How does an antibody grip a surface that offers exposed backbone in one place and oily side chains mixed with charges in the next? That is the problem posed by our target, a bacterial DUF4440 domain-containing protein. A strand and its adjoining loop present hydrogen-bonding groups, while a neighboring helix carries a tryptophan, an aspartate and a lysine. Every structure and outcome here is a computational prediction, and none comes from an experiment.

Here is the target: MSILAKYNAAMEAKDEAAMNEILHDDYKFTMHASGNVLGKADVIKWAMSGDIKRDKIRVLFENDEIGVEHAFVTFNDGNTEAVMAVFKYQDGKMISLETGATKIPK

And here is our starting antibody Fv: VH: EVQLVQSGAEVKKPGESLKISCKGSGYTFTKYVIGWVRQMPGKGLEWMGDINTDDSLTNYSEKFKVQVTISADKSISTAYLQWSSLKASDTAMYYCARKGAVSSHYYDYWGQGTLVTVSS VL: DIVMTQTPLSLSVTPGQPASISCRSSQSLRLGYSKTFLHWYLQKPGQSPQLLIYEVSKRFEGVPDRFSGSGSGTDFTLKISRVEAEDVGVYYCMQFAQAPHTFGQGTKVEIK

Modelled complex:
Amino acid sequence: MSILAKYNAAMEAKDEAAMNEILHDDYKFTMHASGNVLGKADVIKWAMSGDIKRDKIRVLFENDEIGVEHAFVTFNDGNTEAVMAVFKYQDGKMISLETGATKIPK
Amino acid sequence: EVQLVQSGAEVKKPGESLKISCKGSGYTFTKYVIGWVRQMPGKGLEWMGDINTDDSLTNYSEKFKVQVTISADKSISTAYLQWSSLKASDTAMYYCARKGAVSSHYYDYWGQGTLVTVSS
Amino acid sequence: DIVMTQTPLSLSVTPGQPASISCRSSQSLRLGYSKTFLHWYLQKPGQSPQLLIYEVSKRFEGVPDRFSGSGSGTDFTLKISRVEAEDVGVYYCMQFAQAPHTFGQGTKVEIK
Repeated sequence: MSILAKYNAAMEAKDEAAMNEILHDDYKFTMHASGNVLGKADVIKWAMSGDIKRDKIRVLFENDEIGVEHAFVTFNDGNTEAVMAVFKYQDGKMISLETGATKIPK
Repeated sequence: EVQLVQSGAEVKKPGESLKISCKGSGYTFTKYVIGWVRQMPGKGLEWMGDINTDDSLTNYSEKFKVQVTISADKSISTAYLQWSSLKASDTAMYYCARKGAVSSHYYDYWGQGTLVTVSS
Repeated sequence: DIVMTQTPLSLSVTPGQPASISCRSSQSLRLGYSKTFLHWYLQKPGQSPQLLIYEVSKRFEGVPDRFSGSGSGTDFTLKISRVEAEDVGVYYCMQFAQAPHTFGQGTKVEIK
């Protein structure tokens, strides 16, 4: 099972233990709109919160160094974005995420 | 003990250059972003911009981006705020503050401030 | 830019009485994440600002429990359950949800 496949399953199941195994301890998620960077603990807390829902997930590319997927993400305020996500891997774990997003009008 | 120590007060004339400093100690300098905040006499706080001290990437408020230059020298744990040509309207108190580069996105420690006075 | 609006701008409080300061943002500070990057600072007379409350409701190290923060979305409140003489100064809310980062105008708290 690929790293992205494990990640997508863990996110859907809200499986905290699986998320801890998938994410590198130095994991960084860059939020470009704010300039803020979230670490592993904060990302897992957010993933467990139910504040996001992902739909129409497509894995576009994956090898041992990166994974690329597209999804429609709905946030707890009801806003939806079409999100292109690029994950980088280190030691068989996800070490970083950055995204590009397009707002979807309601 | 985390400290941000700023350079001393400055009295300048319009048109002069100035570079003020903010030295961090008691923590790993490159794990924090250094921000600069202006307070004009009798006024509130204004965010000017910040610098990621690890890679020297800067962000500026639009209001200040052509007025000042923010820089850092991580080898001596010091950030800088610099004017090439001061104006009387630059008279203010200037604070540096740190926030976490990863998580902890709030200014937890502040420098003591540097008063800059620009008058003829 | 996110405009942060504080009310009141000035507050005169009898010692031992409660105080409440409102901060409203021009847009939501959530940005689709579980964290809300809304913080409260106190600037005592002649001093640098100091952190009181981070992420809406979390007290920073050494801050007395008479200070509390609440709110969500666009509306936030700082409360002081019993104002003491050392609480005099200007209180600022601040957002780190979006650059440029912005402060409220400040609320001056005095003892009467």

Numbering is sequential along each chain. At the outset, the heavy chain's third binding loop, CDR-H3, lies along the target's strand around V37. The light chain's CDR-L1 covers target M31 and W46, and its CDR-L3 reaches target N36. Each trial modifies the best design so far, which we call the current lead.

## Trial 1: Two positions in CDR-L3

We begin with light-chain F96N/A99L. F96 hydrogen-bonds through its backbone to target N36, and A99 only grazes target A33 and S34.

Predicted binding is stronger, and both substitutions carry forward. N96 keeps the bond, while L99 rests against target S34 and forms a backbone-to-backbone hydrogen bond with A33. Heavy-chain H105 also gains contact with target L38. Better anchoring of the target loop is a plausible reason, though we cannot divide the credit.

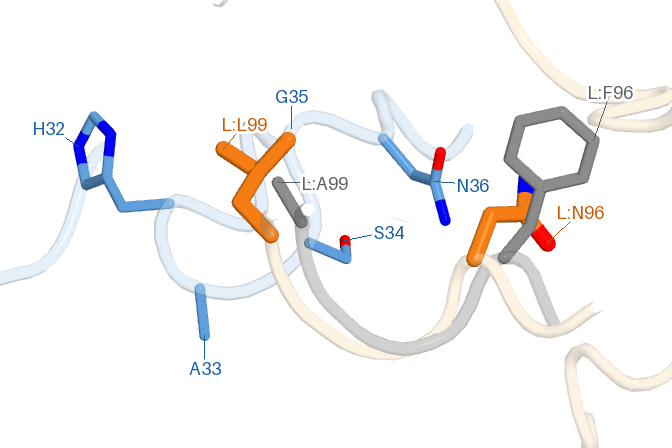
Light-chain F96N/A99L beside target H32 through N36, with old side chains gray, new ones orange and target residues blue. In every panel, a dashed line is a polar contact in that particular model; only those that persist from model to model count as bonds in the text.

## Trial 2: Smaller residues by the strand

Next comes heavy-chain A101G with light-chain F37N. The alanine lightly touches target V37, and the phenylalanine target N36.

The pair comes out far behind in the prediction. No reliable bound structure emerges, so contacts cannot explain why. Perhaps one or both original residues support the binding loops.

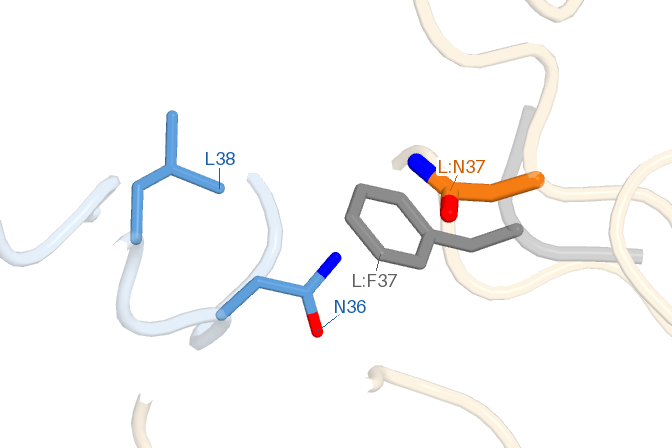
Light-chain F37N near target N36 and L38.

## Trial 3: A ring in CDR-L3

Light-chain A97Y enlarges a residue that just brushes target A33 and S34.

It comes out ahead in the prediction and joins the current lead. The tyrosine's own contact remains faint, but light-chain L31 now meets target W46, L99 settles against target A33, and K58 no longer sits near the like-charged target K45. The benefit therefore seems indirect, perhaps through positioning of the light-chain loops.

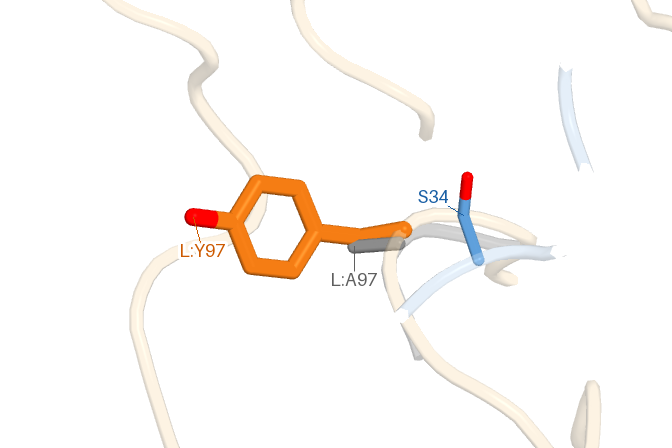
Light-chain A97Y beside target S34.

## Trial 4: A hydroxyl and an amide

We combine heavy-chain S103A with light-chain N96Q. S103 pairs its backbone with target V37 and hydrogen-bonds to target D42; the N96 backbone bonds to target N36.

Predicted binding is much weaker. Both backbone bonds survive, but alanine has no hydroxyl to offer target D42. That loss is the likeliest cause, although the glutamine may contribute.

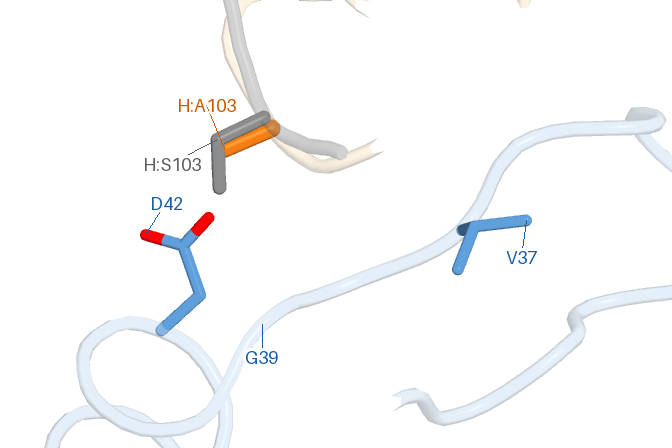
Heavy-chain S103A with target V37, G39 and D42.

## Trial 5: Larger residues by the strand

Now take heavy-chain S103R with light-chain F37Y. The serine bonds to target V37 and D42, while the phenylalanine skims target N36.

In the prediction, this falls far behind. Arginine might seem a natural partner for aspartate, yet both serine bonds disappear, and light-chain S34 leaves target W46. Y37 makes only glancing contacts. Arginine is probably too bulky to sit so close to the strand.

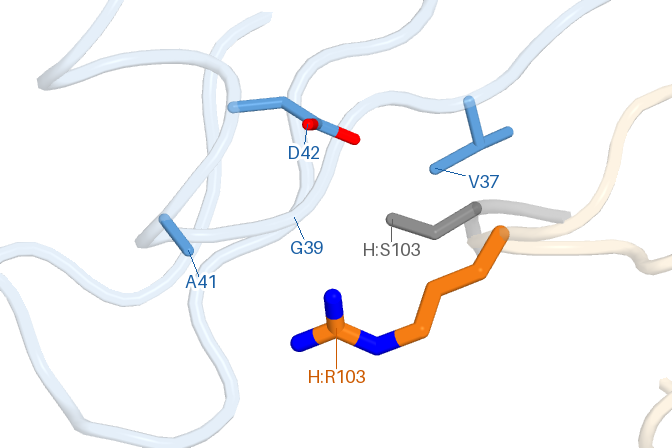
Heavy-chain S103R near target V37, G39, A41 and D42.

## Trial 6: CDR-H3 and CDR-L1 together

Here we try heavy-chain H105N with light-chain S34G. H105 lies across target N36, V37 and L38 and bonds to the V37 backbone. Light-chain S34 leans on target W46.

Predicted binding is much stronger, making this the current lead. N105 retains the backbone bond and the N36 contact, while G34 has no lasting contact. Light-chain Y33 leaves target S49, settles against L38 and D42, and hydrogen-bonds to D42. Either smaller residue, or both, may give that tyrosine room to move.

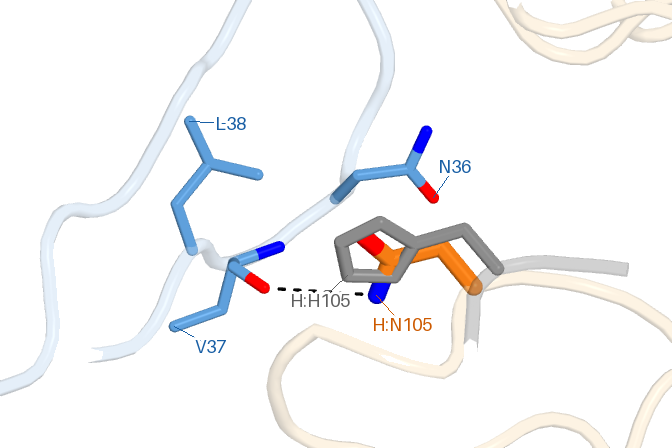
Heavy-chain H105N alongside target N36, V37 and L38.

## Trial 7: Neighbors in CDR-L3

Light-chain N96F/Y97H changes the residue whose backbone bonds to target N36, plus the tyrosine grazing target A33 and S34.

The prediction puts it behind the current lead. F96 keeps the bond, and heavy-chain K99 gains one to the backbone of target G35. However, light-chain L31 loses target M31 and W46, and Y33 loses its bond to target D42. Changes in CDR-L3 appear to spread into CDR-L1.

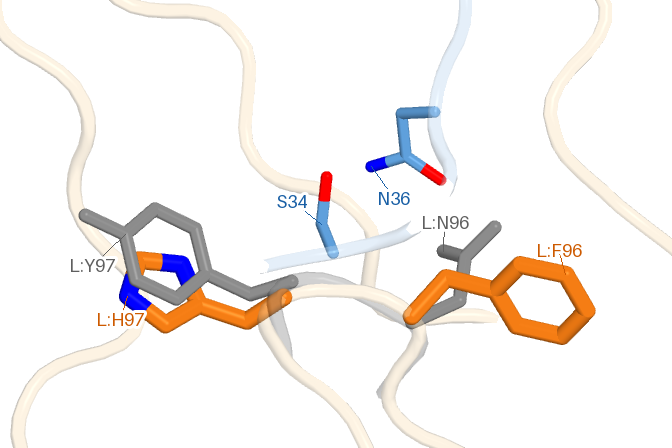
Light-chain N96F/Y97H near target S34 and N36.

## Trial 8: CDR-H2 and CDR-L1

Consider heavy-chain N59Y with light-chain L31Q. N59 scarcely reaches target G35, whereas L31 nestles against target M31 and W46.

Predicted binding weakens. Y59 gains closer contact with target G35, but Q31 only brushes target M31, and the bond from light-chain Y33 to target D42 goes. A polar amide is probably a poor replacement for leucine against methionine and tryptophan.

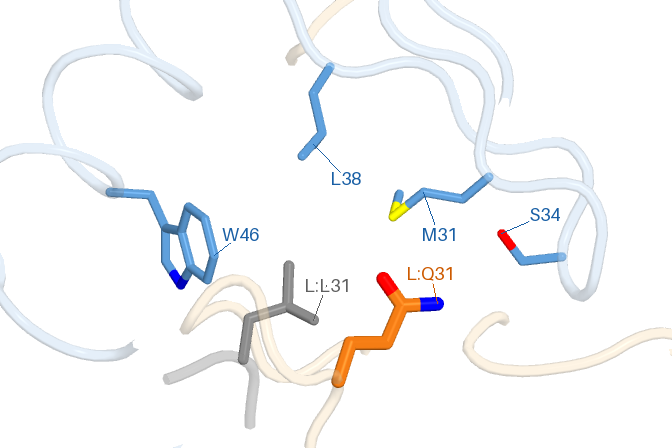
Light-chain L31Q among target M31, S34, L38 and W46.

## Trial 9: Two glancing contacts

Heavy-chain N59S comes with light-chain Y97H. Both old residues touch lightly, N59 at target G35 and Y97 at target A33 and S34.

This variant trails in the prediction. S59 makes no stable contact, and H97 touches much as tyrosine does. The other losses lie elsewhere: heavy-chain K99 loses its bond to target N36, and light-chain L31 and Y33 lose target W46 and L38, respectively. That fits a supporting role for Y97, without isolating it.

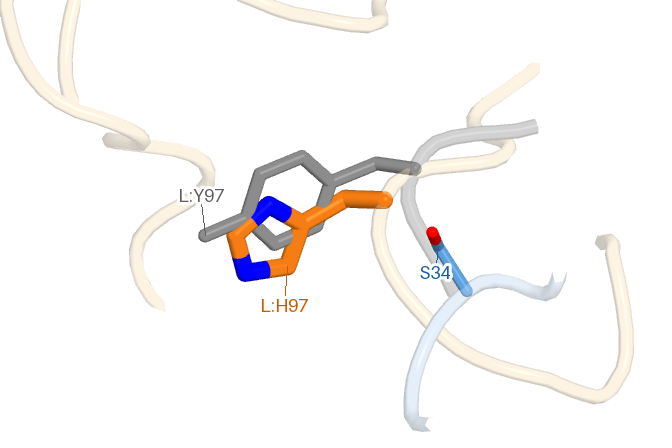
Light-chain Y97H next to target S34.

## Trial 10: Two tyrosines

What about light-chain Y33R/Y97S? Y33 contacts target L38, D42, K45 and W46 and bonds to D42; Y97 skims target A33 and S34.

Predicted binding is weaker. R33 finds target M31 and W46, with a backbone bond to W46 and a salt bridge to E81. Meanwhile, light-chain L31 loses both hydrophobic partners and L99 loses target A33. The new arrangement apparently does not repay what it displaces.

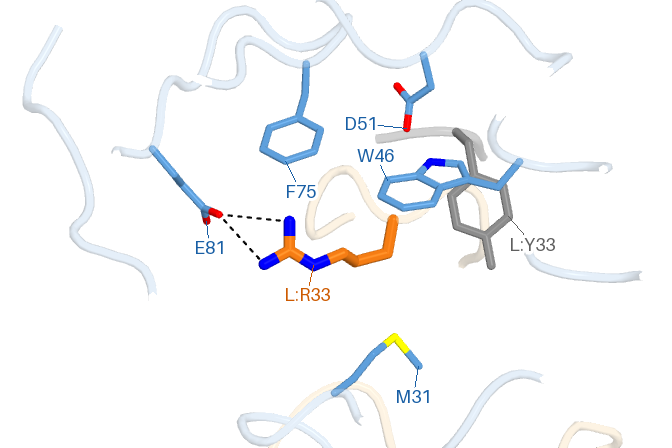
Light-chain Y33R, with the old binder overlaid on the new pose, near target M31, W46, D51, F75 and E81.

## Trial 11: Longer side chains

We pair heavy-chain N59Q with light-chain G32R. N59 grazes target G35, and G32 just reaches target W46 and D51.

The result is far weaker predicted binding. Q59 has no persistent contact, while R32 lies against target D51 and F75 and forms a salt bridge with D77. But light-chain L31 loses target W46, and Y33 its bond to target D42, suggesting that CDR-L1 is pulled out of place.

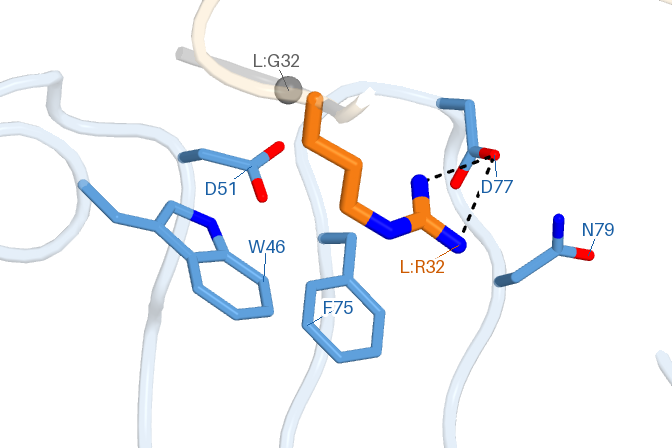
Light-chain G32R with target W46, D51, F75, D77 and N79.

## Trial 12: Neutral polar residues

Light-chain G32S/Y97Q replaces the glycine brushing target W46 and D51 and the tyrosine brushing target A33 and S34.

It comes out behind in the prediction. Neither new residue makes much contact. Light-chain Y33 gains target F29 and M31 but loses its D42 bond, and light-chain L31 leaves target M31 and W46. Either substitution could be rearranging the loop.

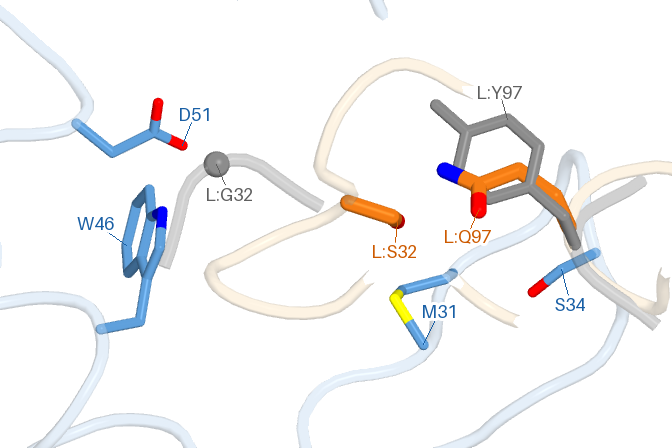
Light-chain G32S/Y97Q with target M31, S34, W46 and D51.

## Trial 13: A lysine in CDR-L1

Light-chain G32K changes only that glycine at the edge of target W46 and D51.

Predicted binding drops. The lysine reaches target F75 and forms a salt bridge with E81, yet light-chain L31 again loses target W46. Here the cost belongs to one substitution. Glycine's small size or backbone freedom probably lets the neighboring leucine sit against the tryptophan.

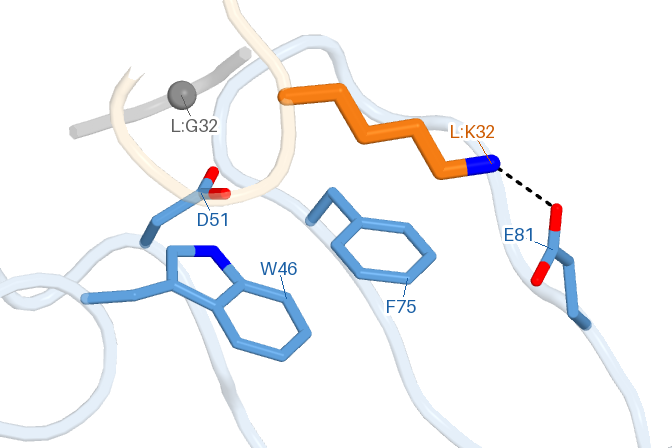
Light-chain G32K near target W46, D51, F75 and E81.

## Trial 14: Bulk in both third loops

Next is heavy-chain A101V with light-chain Q98Y. A101 has faint contact with target V37, as Q98 does with target A33 and S34.

The current lead stays ahead in the prediction. V101 still only grazes target V37, while Y98 settles against target A33 and light-chain F37 against target N36. These contacts do not explain the decline.

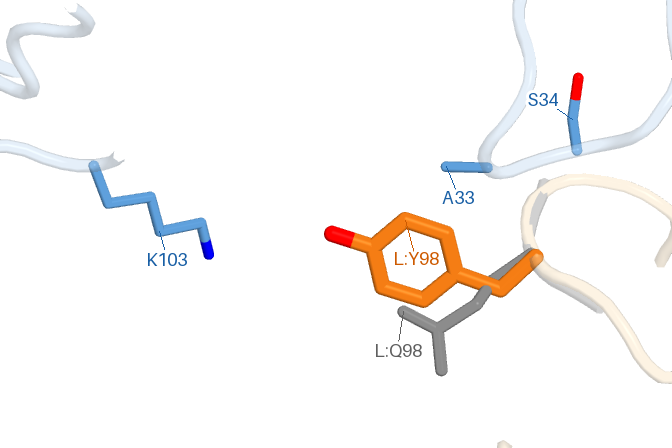
Light-chain Q98Y with target A33, S34 and K103.

## Trial 15: Along the target backbone

We try heavy-chain N105Y with light-chain L99S. N105 touches target N36 and bonds to the V37 backbone. L99 covers target A33 and S34 and pairs with the A33 backbone.

Predicted binding is far weaker. Both bonds persist, and Y105 adds one to target D42, as S99 does to the target S34 backbone. However, the leucine's packing is gone, light-chain Y33 and K35 lose target L38, and Y33 loses its bond to target D42. Like the earlier histidine, a ring at heavy-chain 105 may compete with Y33 for space.

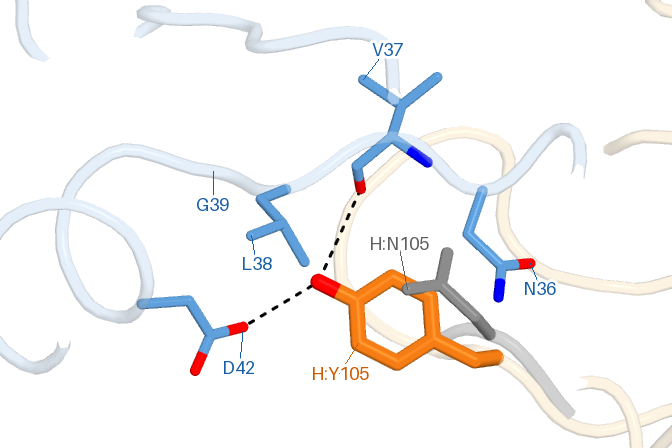
Heavy-chain N105Y beside target N36, V37, L38, G39 and D42.

## Trial 16: Hydrophobic residues in CDR-L1

Light-chain G32L/Y33W alters the glycine near target W46 and D51, and the tyrosine that bonds to target D42 while touching L38, K45 and W46.

This lands far behind in the prediction. L32 meets target F75, and W33 meets target F29, L38 and W46 but no longer D42 or K45. Light-chain L31 also loses target W46. The extra hydrophobic surface seemingly cannot replace the more specific fit.

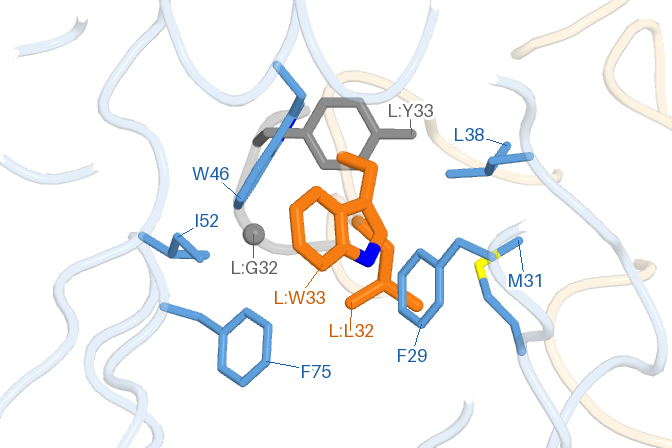
Light-chain G32L/Y33W, with the old binder overlaid on the new pose, among target F29, M31, L38, W46, I52 and F75.

## Trial 17: Amide to carboxylate

Light-chain N96D puts a charge on the residue whose backbone bonds to target N36.

Predicted binding is essentially unchanged, so the current lead stands. D96 keeps that bond and adds a side-chain bond to the same asparagine. The cost of taking water away from a carboxylate may cancel the gain.

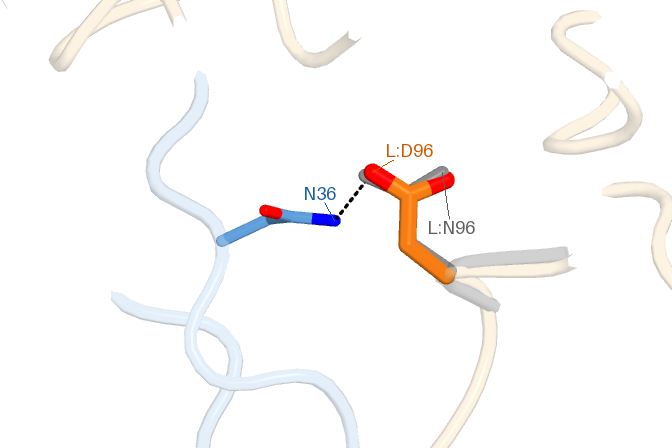
Light-chain N96D beside target N36.

## What this target asks of a binder

The best design overall comes from trial 6, carrying heavy-chain H105N and light-chain S34G/F96N/A97Y/A99L. Its predicted binding is much stronger than the start's, and its interface is modelled with confidence.

Its sequence is: VH: EVQLVQSGAEVKKPGESLKISCKGSGYTFTKYVIGWVRQMPGKGLEWMGDINTDDSLTNYSEKFKVQVTISADKSISTAYLQWSSLKASDTAMYYCARKGAVSSNYYDYWGQGTLVTVSS VL: DIVMTQTPLSLSVTPGQPASISCRSSQSLRLGYGKTFLHWYLQKPGQSPQLLIYEVSKRFEGVPDRFSGSGSGTDFTLKISRVEAEDVGVYYCMQNYQLPHTFGQGTKVEIK

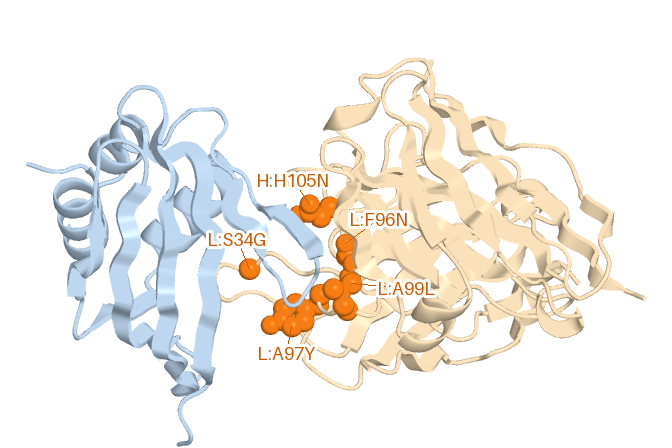
The whole final complex, with the target pale blue, the binder pale orange and side chains that differ from the start as orange spheres.

So what do the predictions favor? Along the target strand, they favor compact polar residues: heavy-chain S103 bonding to target V37, G39 and D42, and N105 bonding to the target V37 backbone. Beside them, heavy-chain V102 covers target K28 and V37, and K99 bonds to target N36. Light-chain position 96 reaches that asparagine through its backbone and accepts asparagine or aspartate, while a leucine at light-chain 99 covers target A33 and S34.

Toward the helix, they favor hydrophobic light-chain L31 against target M31 and W46, Y33 offering both a ring and a bond to target D42, and K35 pairing with that same aspartate. Glycines at light-chain 32 and 34 and tyrosine at 97 seem to support this arrangement while hardly touching the target, though only 32 and 97 are tested alone.

The predictions disfavor replacing light-chain G32 and, on the evidence of paired substitutions, adding bulk at heavy-chain 103 or 105 or disturbing heavy-chain A101 and light-chain F37. Above all, they argue against buying a new salt bridge or hydrogen bond at the expense of the fit around target L38, D42 and W46.